Editing a minibinder against Chlorobaculum DinB

The surface that the binder covered on the damage-inducible protein DinB from Chlorobaculum was built from several helices and two loop segments. It combined aliphatic side chains, prolines and a tryptophan with histidines, glutamines and lysines. The binder was an 80-residue minibinder with three helices. Every structure and outcome described here was computed, and none was measured.

Target sequence: MDALSLLIDQFRHMAWADALVLTTIIASPEAERDGYILGKLRHLHVVQKIFLDVLRNSPINPQETNDLDVKALSNFSQDVHVGSMRLLAALTPVELERVIKLPWSKTATKKLGFEVAEHSLADALVQVPEHSAYHRGQIAARLRELGVDPPMTDYIAWIWRHKPDAAWPCSA

Starting binder sequence: MSDDDFSPAARAALFMAEQFIYLHVNFGVDKDDGLDILIEFLEEISSGDFDDEELKKKANQALAELLGLYLMSDDDDDRR

Computed backbone of the complex, before any changes:
Amino acid sequence: MDALSLLIDQFRHMAWADALVLTTIIASPEAERDGYILGKLRHLHVVQKIFLDVLRNSPINPQETNDLDVKALSNFSQDVHVGSMRLLAALTPVELERVIKLPWSKTATKKLGFEVAEHSLADALVQVPEHSAYHRGQIAARLRELGVDPPMTDYIAWIWRHKPDAAWPCSA
Amino acid sequence: MSDDDFSPAARAALFMAEQFIYLHVNFGVDKDDGLDILIEFLEEISSGDFDDEELKKKANQALAELLGLYLMSDDDDDRR
Repeated sequence: MDALSLLIDQFRHMAWADALVLTTIIASPEAERDGYILGKLRHLHVVQKIFLDVLRNSPINPQETNDLDVKALSNFSQDVHVGSMRLLAALTPVELERVIKLPWSKTATKKLGFEVAEHSLADALVQVPEHSAYHRGQIAARLRELGVDPPMTDYIAWIWRHKPDAAWPCSA
Repeated sequence: MSDDDFSPAARAALFMAEQFIYLHVNFGVDKDDGLDILIEFLEEISSGDFDDEELKKKANQALAELLGLYLMSDDDDDRR
């Protein structure tokens, strides 16, 4: 499997995992109204959109999810995943190796106190599912506190299920 | 206060101040680091005559730098 195909699988898994978490939350009224879960969902999905906008050379909007409830976040997430899959489908393996600069790299240098290393488009794309998985873990921990069994969203579980497409809980 | 009462540079400055306050208050973006980014932005837009599109691009870049603070500092459970 080449690097582009692996990244496409990572993003397909991420879409499936996000849809599964949203389905679980929507089915659980206590989880759906929980402020911590709502805050993490808003953050997780707006960061996915910010990366997509940056990589498409579009203006960013960090407040885009501020007023969305969980059902609206499901539609937002679906739209972001469609856009990200379109971005990946238009890439070549050579483009993945291209050195790029994220617009917050200057802040990273200043905050960390050392010059940050160069990174490729592939590196930036890997960050998106990694960041999202971290926050899904936080949501899973909160679901357990509320007495709701979190879904199994492991990448390997998605492979074992024959790479299912995301099943979004809300349709427009 | 109306957008029509401000120059394009003043509107850009107000926008960035609002974004900084929002990120600091709601997401705990570090006050000193955020102010440094805001001040650098204000100095840049004061240094010349920029048209509206140039100001929008500069504001978007400064906002991305502020978001870097948010993206790197988020999810520390020990932080309040």

In the starting model, the binder's third helix lay along the target from Ile60 and Pro62 to Trp104 and Thr107. Its first helix met target Gln63 and Asn66, and aspartates in its second helix and tail paired with target lysines. Each trial edited the best design so far, called the parent, and was compared with it. All edits refer to binder positions.

Trial 1. F15E/Q61N seemed to leave predicted affinity about intact. Position 15, in the first helix, had no steady contact with the target as either phenylalanine or glutamate. Gln61, in the third helix, had hydrogen-bonded to the backbone of target Pro103, whereas Asn61 made no lasting contact. Asparagine carries the same amide on a side chain one carbon shorter, so it probably fell short. The similar outcome suggested that this bond was dispensable, unless the other edit had offset its loss. The parent was retained.

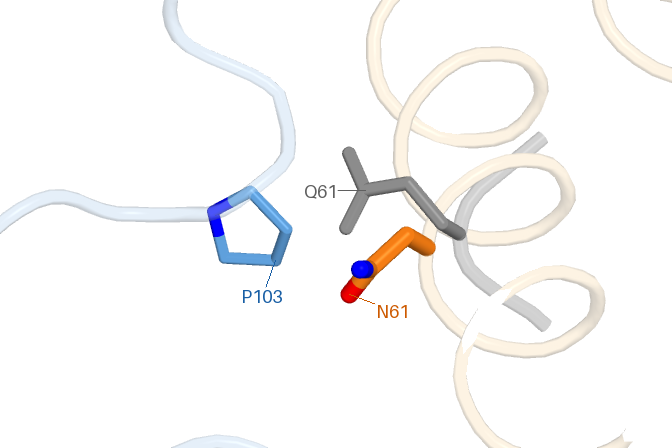
The Q61N edit beside target Pro103, with the old side chain in gray, the new one in orange and the target in blue, as in the other close-ups. Here and below, any dashes link polar atoms that lie close in one sampled model; the text follows the consensus of the predictions, so the two can differ.

Trial 2. Following L23E/D78S, predicted binding to the target was reduced. Neither Leu23 in the first helix nor Asp78 in the tail had touched the target consistently, and the variant could not be placed on it with confidence, so contacts offered no explanation. A charge replacing a leucine may have disturbed the binder's own packing, but the two edits were not tested separately. Both were discarded.

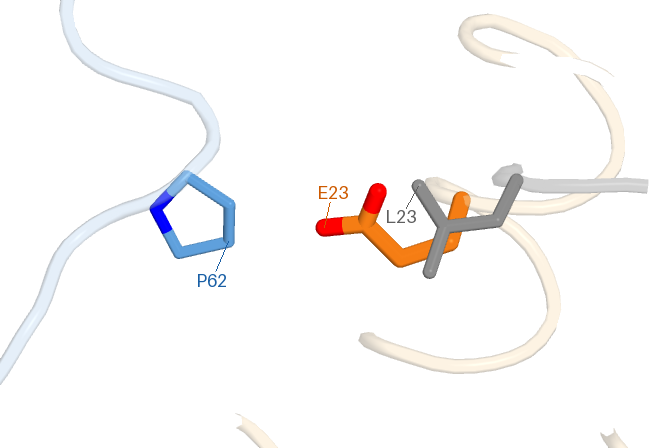
The L23E edit near target Pro62.

Trial 3. The K57Q/G68F variant was predicted to associate less readily than the parent. Both positions lay in the third helix, where Lys57 had made no steady target contact and Gly68 had only grazed target Trp104 and Thr107. The pair removed a positive charge and put an aromatic ring where there had been no side chain. With no reliable model of the complex, the loss could not be assigned to either change, and the parent stood.

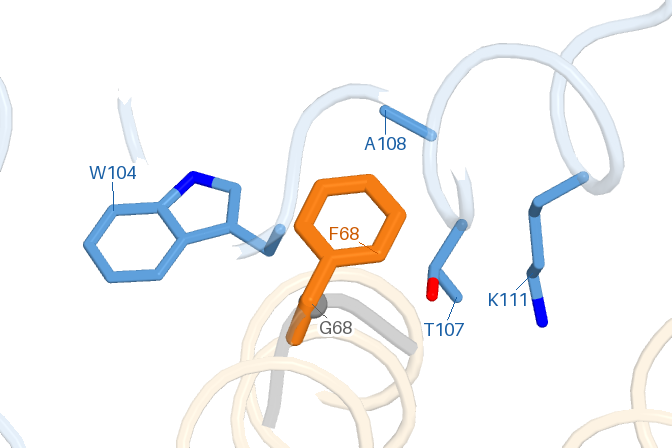
The G68F edit with target Trp104, Thr107, Ala108 and Lys111.

Trial 4. L67I appeared to diminish predicted affinity. Leu67, in the third helix, had rested on a nonpolar patch formed by target Ile50, Ile60 and Pro62, while the position of the variant on the target was uncertain. Isoleucine is as large as leucine and similarly hydrophobic, but it branches at the beta carbon, next to the backbone. This single edit therefore suggested that shape mattered at position 67. Leucine was kept.

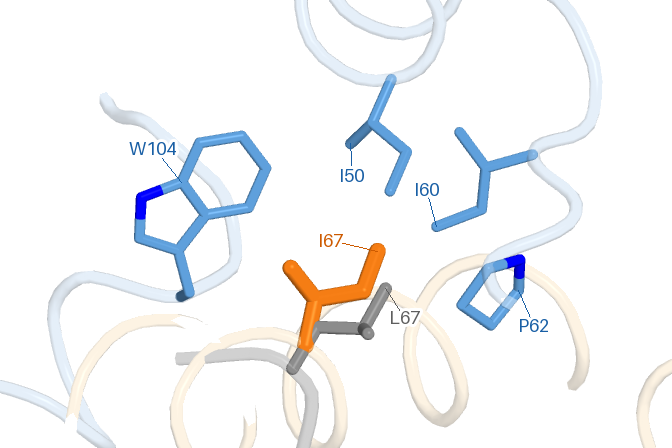
The L67I edit among target Ile50, Ile60, Pro62 and Trp104.

Trial 5. After S7P/R79Y, modelled binding was enhanced. The two positions lay in loops near opposite ends of the binder, and neither had a steady target contact before or after. Proline restricts the backbone, and replacing arginine removed a positive charge from an otherwise acidic tail, but the contacts did not explain the gain. Both edits passed into the new parent.

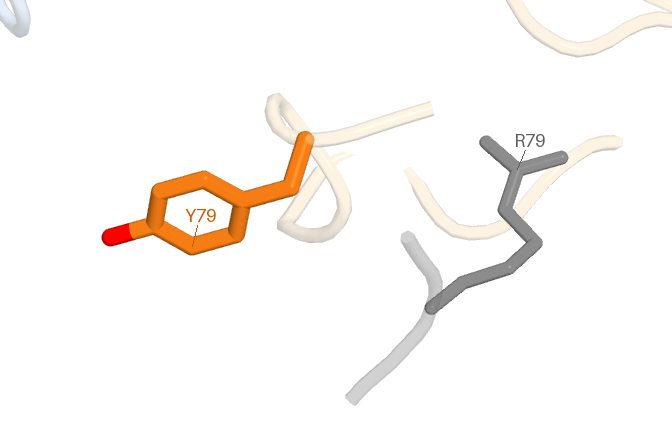
The R79Y edit, with the old binder laid onto the new pose and no target residue close enough to be drawn.

Trial 6. With G68F/L71I, the binder was expected to associate less readily than the parent. Gly68 had lain lightly against target Trp104 and Thr107, and Leu71, one helical turn further on, had packed against target Val47 and Trp104. The edits thus added bulk and altered branching on the same face of the third helix. No dependable complex emerged to show whether one edit or the combination was responsible, and neither was carried forward.

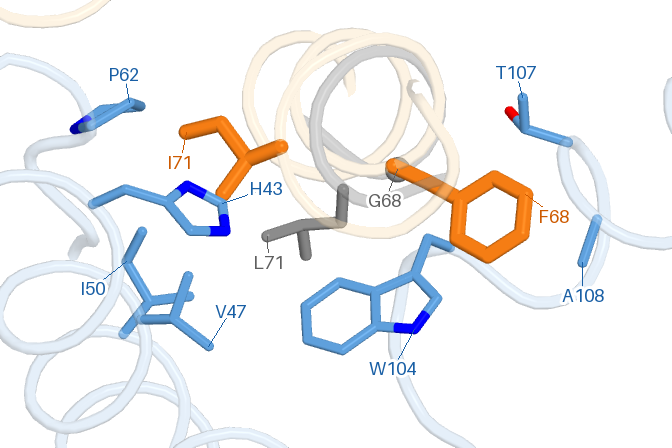
The G68F/L71I edits with target His43, Val47, Ile50, Pro62, Trp104, Thr107 and Ala108.

Trial 7. L71E seemed to lower computed affinity. It replaced the leucine lying against target Val47 and Trp104 with a carboxylate, and the variant had no well-defined placement. A charged group is costly to strip of water, and those nonpolar neighbors could offer little in return. Position 71 probably needed a hydrophobic side chain, and the parent was unchanged.

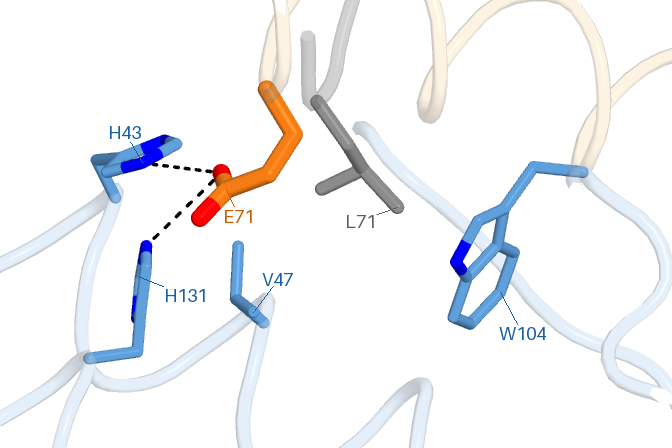
The L71E edit with target His43, Val47, Trp104 and His131.

Trial 8. Following I39N/G68F, predicted binding was strengthened. Position 39, in the second helix, made no steady target contact in either form. Where Gly68 had merely brushed the surface, Phe68 packed against target Trp104, Thr107, Ala108 and Lys111, the last two of which binder Met72 ceased to pack against. Binder Asp33 also settled against Lys111, Glu40 gained a salt bridge to target Lys110, and Glu65 exchanged a hydrogen bond from its backbone to Thr107 for one from its side chain. The ring plausibly filled space that glycine had left empty. However, G68F had also been present in the losses of trials 3 and 6, so its value apparently depended on the surrounding sequence, and it could not be credited apart from I39N. The pair was adopted.

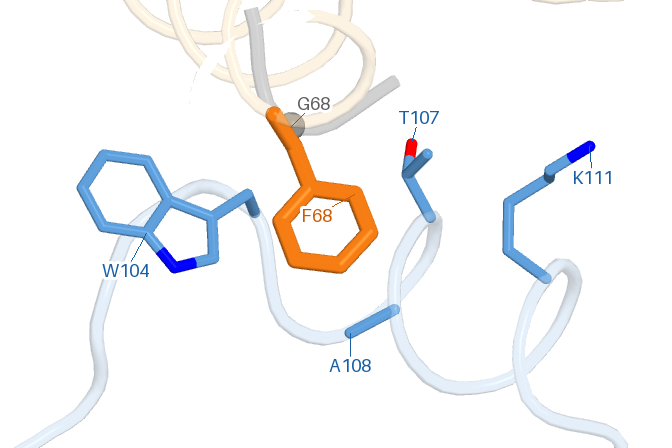
The G68F edit with target Trp104, Thr107, Ala108 and Lys111.

Trial 9. The Y22W/M72E variant was modelled as associating less readily than the parent. Tyr22, in the first helix, had hydrogen-bonded to target Arg42 and packed against Gln63 and Asn66. Trp22, which lacked the hydroxyl, kept the packing and reached Pro62 but lost the bond. At the end of the third helix, Met72 had grazed target Gln127, and Glu72 only grazed Lys111, forming no salt bridge. Binder Leu23 and Gln61 also lost their packing on target Pro62 and Pro103, respectively, and Glu40 lost its salt bridge to Lys110. Either edit might have unsettled these contacts, and both were dropped.

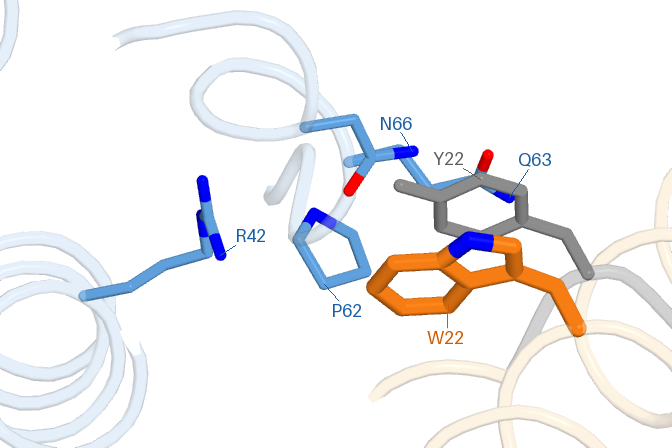
The Y22W edit with target Arg42, Pro62, Gln63 and Asn66.

Trial 10. L67I, tried on the current parent, appeared to diminish predicted affinity. Ile67 touched the same target residues as Leu67, namely Ile50, Ile60 and Pro62. The differences lay further along the chain, where binder Leu71 lost its packing on target Ile50, and Asp74 lost hydrogen bonds to target Tyr134 and Gln138. Beta branching at position 67 may have shifted the end of the helix and the tail beyond it. This agreed with trial 4 and showed that an edit could keep its own contacts while disturbing others. Leucine again remained.

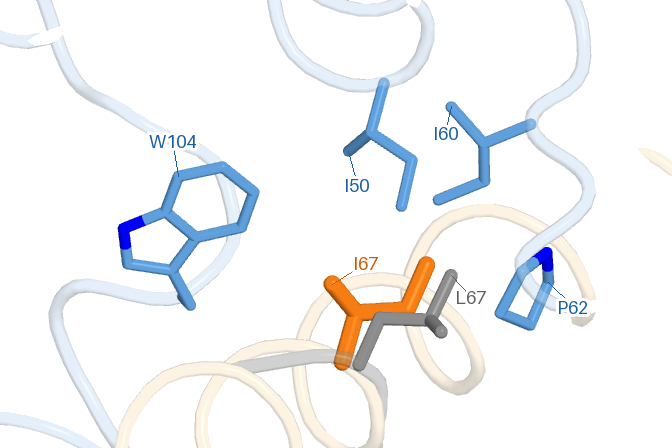
The L67I edit with target Ile50, Ile60, Pro62 and Trp104.

Trial 11. Following E40D/F68E, computed binding was greatly reduced, and the variant could not be positioned reliably. Glu40, in the second helix, had formed salt bridges with target Lys106 and Lys110, which the shorter aspartate may have struggled to reach. Glu68 put a charge where the phenyl ring had covered target Trp104, Thr107, Ala108 and Lys111. Losing that nonpolar packing was a plausible cause, although the contributions of the two edits could not be separated. The parent was kept.

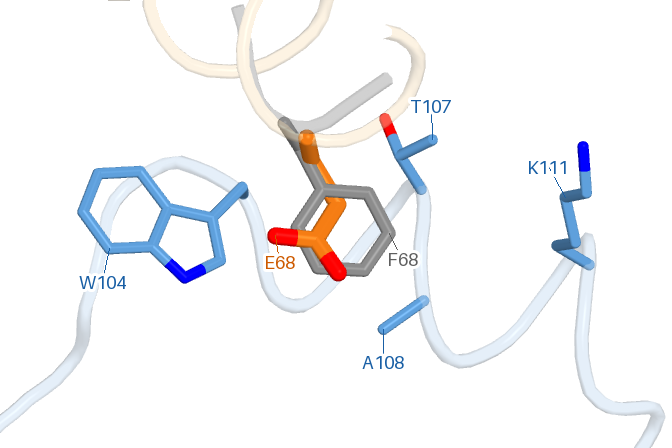
The F68E edit with target Trp104, Thr107, Ala108 and Lys111.

Trial 12. The L67M variant was predicted to associate more readily than the parent. Met67 packed against target Ile50 and Pro62 but no longer against Ile60, and binder Asp74 lost its packing on target Tyr134, so the gain did not come from additional contacts. Methionine is unbranched and flexible, and may have fitted the patch with less strain. The predicted order of methionine, then leucine, then isoleucine was consistent with a site that disfavored bulk near the backbone. Met67 entered the parent.

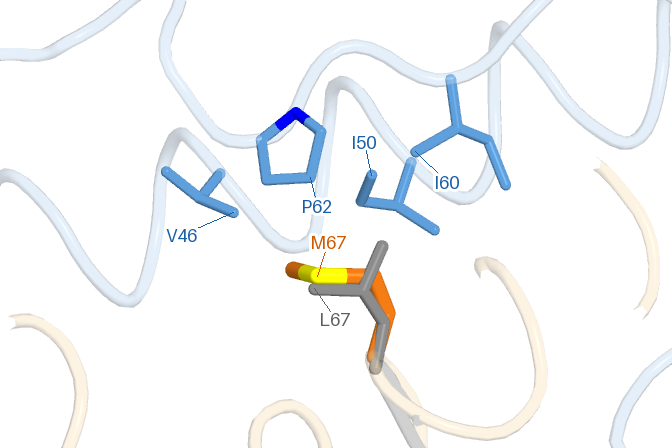
The L67M edit with target Val46, Ile50, Ile60 and Pro62.

Trial 13. Q61I/D74S seemed to diminish predicted affinity sharply. Gln61 had packed on target Pro103 and bonded to its backbone, whereas Ile61 hardly reached it. Asp74, just beyond the third helix, had formed a salt bridge with target Lys40 and hydrogen bonds with Tyr134 and Gln138. Ser74 instead bonded to His43 and, through its backbone, to Lys40. Some contacts formed elsewhere, but binder Phe27, Tyr70 and Leu71 lost their packing on target Arg42, Val46 and Trp104, respectively. Since the Gln61 bond had been lost without evident cost in trial 1, removal of the carboxylate was the likelier cause, though a beta-branched residue at position 61 could also have contributed. Neither edit was retained.

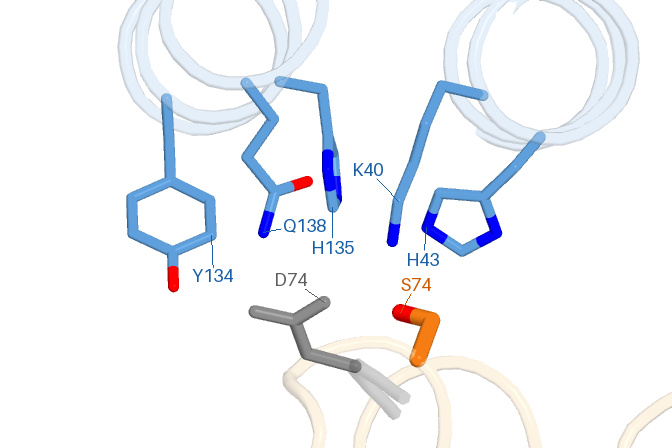
The D74S edit with target Lys40, His43, Tyr134, His135 and Gln138.

Trial 14. After Y70L/L71I, modelled binding was enhanced. Tyr70, late in the third helix, had hydrogen-bonded to target His43 and packed against His43 and Val46. Leu70 gave up the bond and packed against His43 and Val47. Ile71 kept the contacts of Leu71 with target Val47 and Trp104, exchanged Ile50 for Phe51, and added a backbone hydrogen bond to His131. Elsewhere, the changes included new contacts from binder Phe27 to target His43 and from Gln19 to Gln63, and lost bonds from binder Tyr22 to target Asn66 and from Asn60 to Ile60. The smaller residue at position 70 may have let the helix settle differently, which could explain why Ile71 was accommodated here after featuring in the loss of trial 6. Both edits were carried forward.

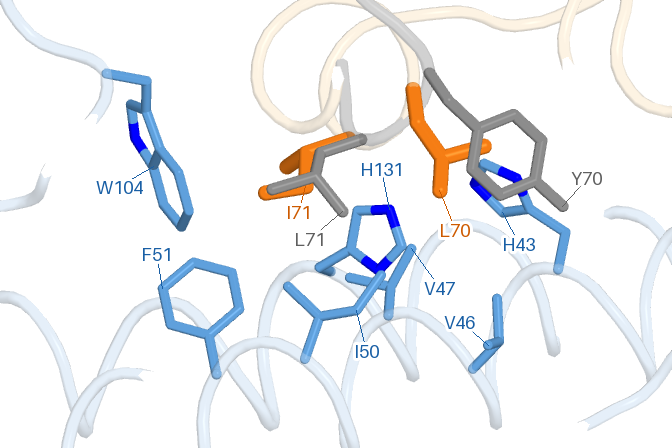
The Y70L/L71I edits with target His43, Val46, Val47, Ile50, Phe51, Trp104 and His131.

Trial 15. With L14A/E65K, the binder was expected to associate far less readily than the parent. Position 14, in the first helix, made no steady target contact in either form. Glu65, in the third helix, had packed on target Trp104 and Thr107 and hydrogen-bonded to both the backbone and side chain of Thr107. Lys65 kept only the packing on Thr107. Binder Glu40 lost its salt bridges to target Lys106 and Lys110, although Asp36 gained one to Lys110. Reversing a charge beside this lysine-rich stretch probably hurt, but the smaller Ala14 might also have loosened the binder's fold. Both edits were rejected.

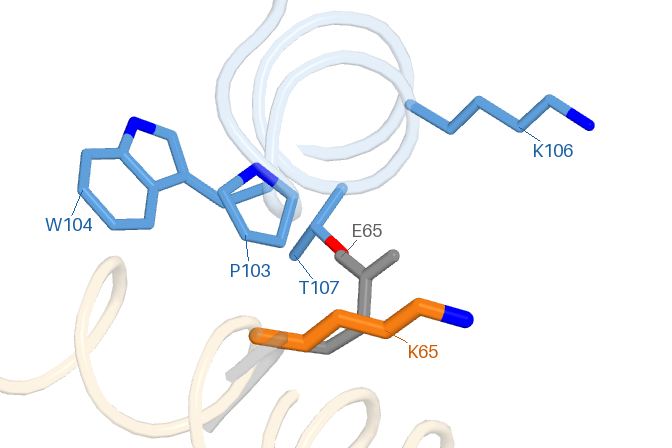
The E65K edit with target Pro103, Trp104, Lys106 and Thr107.

The best design was the one from trial 14, which carried S7P/I39N/L67M/G68F/Y70L/L71I/R79Y. It was predicted to bind far better than the starting design, and its interface was modelled with confidence.

Final binder sequence: MSDDDFPPAARAALFMAEQFIYLHVNFGVDKDDGLDILNEFLEEISSGDFDDEELKKKANQALAELMFLLIMSDDDDDYR

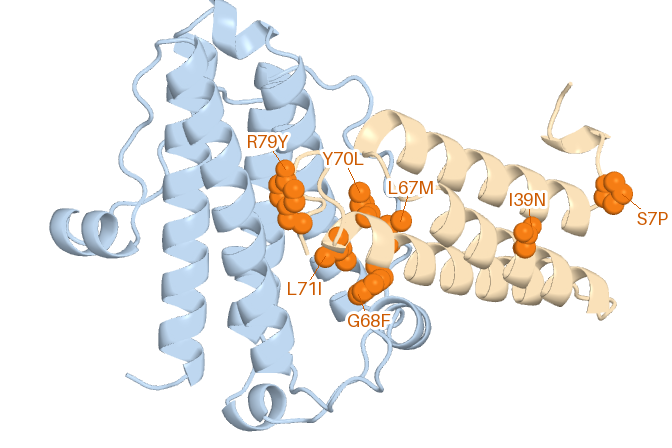
The whole final complex, with the target in pale blue, the binder in pale orange and the side chains that differ from the start as orange spheres.

For this target, the predictions favored a nonpolar face on the binder's third helix. Position 67 did best with flexible methionine, which in the final model lay against target Ile50, Ile60, Pro62 and Trp104. Phenylalanine at 68 covered the surface from target Trp104 to Lys111, while leucine at 70 and isoleucine at 71 together met target His43, Val47, Phe51 and Trp104. These last three residues were gained only in paired edits, and Phe68 and Ile71 also appeared in weaker variants, so their benefit should be expected to depend on context.

Around this face, the predictions favored keeping acidic side chains: Glu40 for target Lys106 and Lys110, Glu65 for Thr107, and Asp74 for Lys40, Tyr134 and Gln138. The first helix completed the interface with Tyr22, Leu23 and Phe27 against target Gln63, Pro62 and His43, respectively. The models argued most directly against isoleucine at 67 and glutamate at 71. On the less certain evidence of paired edits, they also disfavored a charge at 23 or 68, tryptophan at 22, a shorter acid at 40, lysine at 65 and loss of the carboxylate at 74.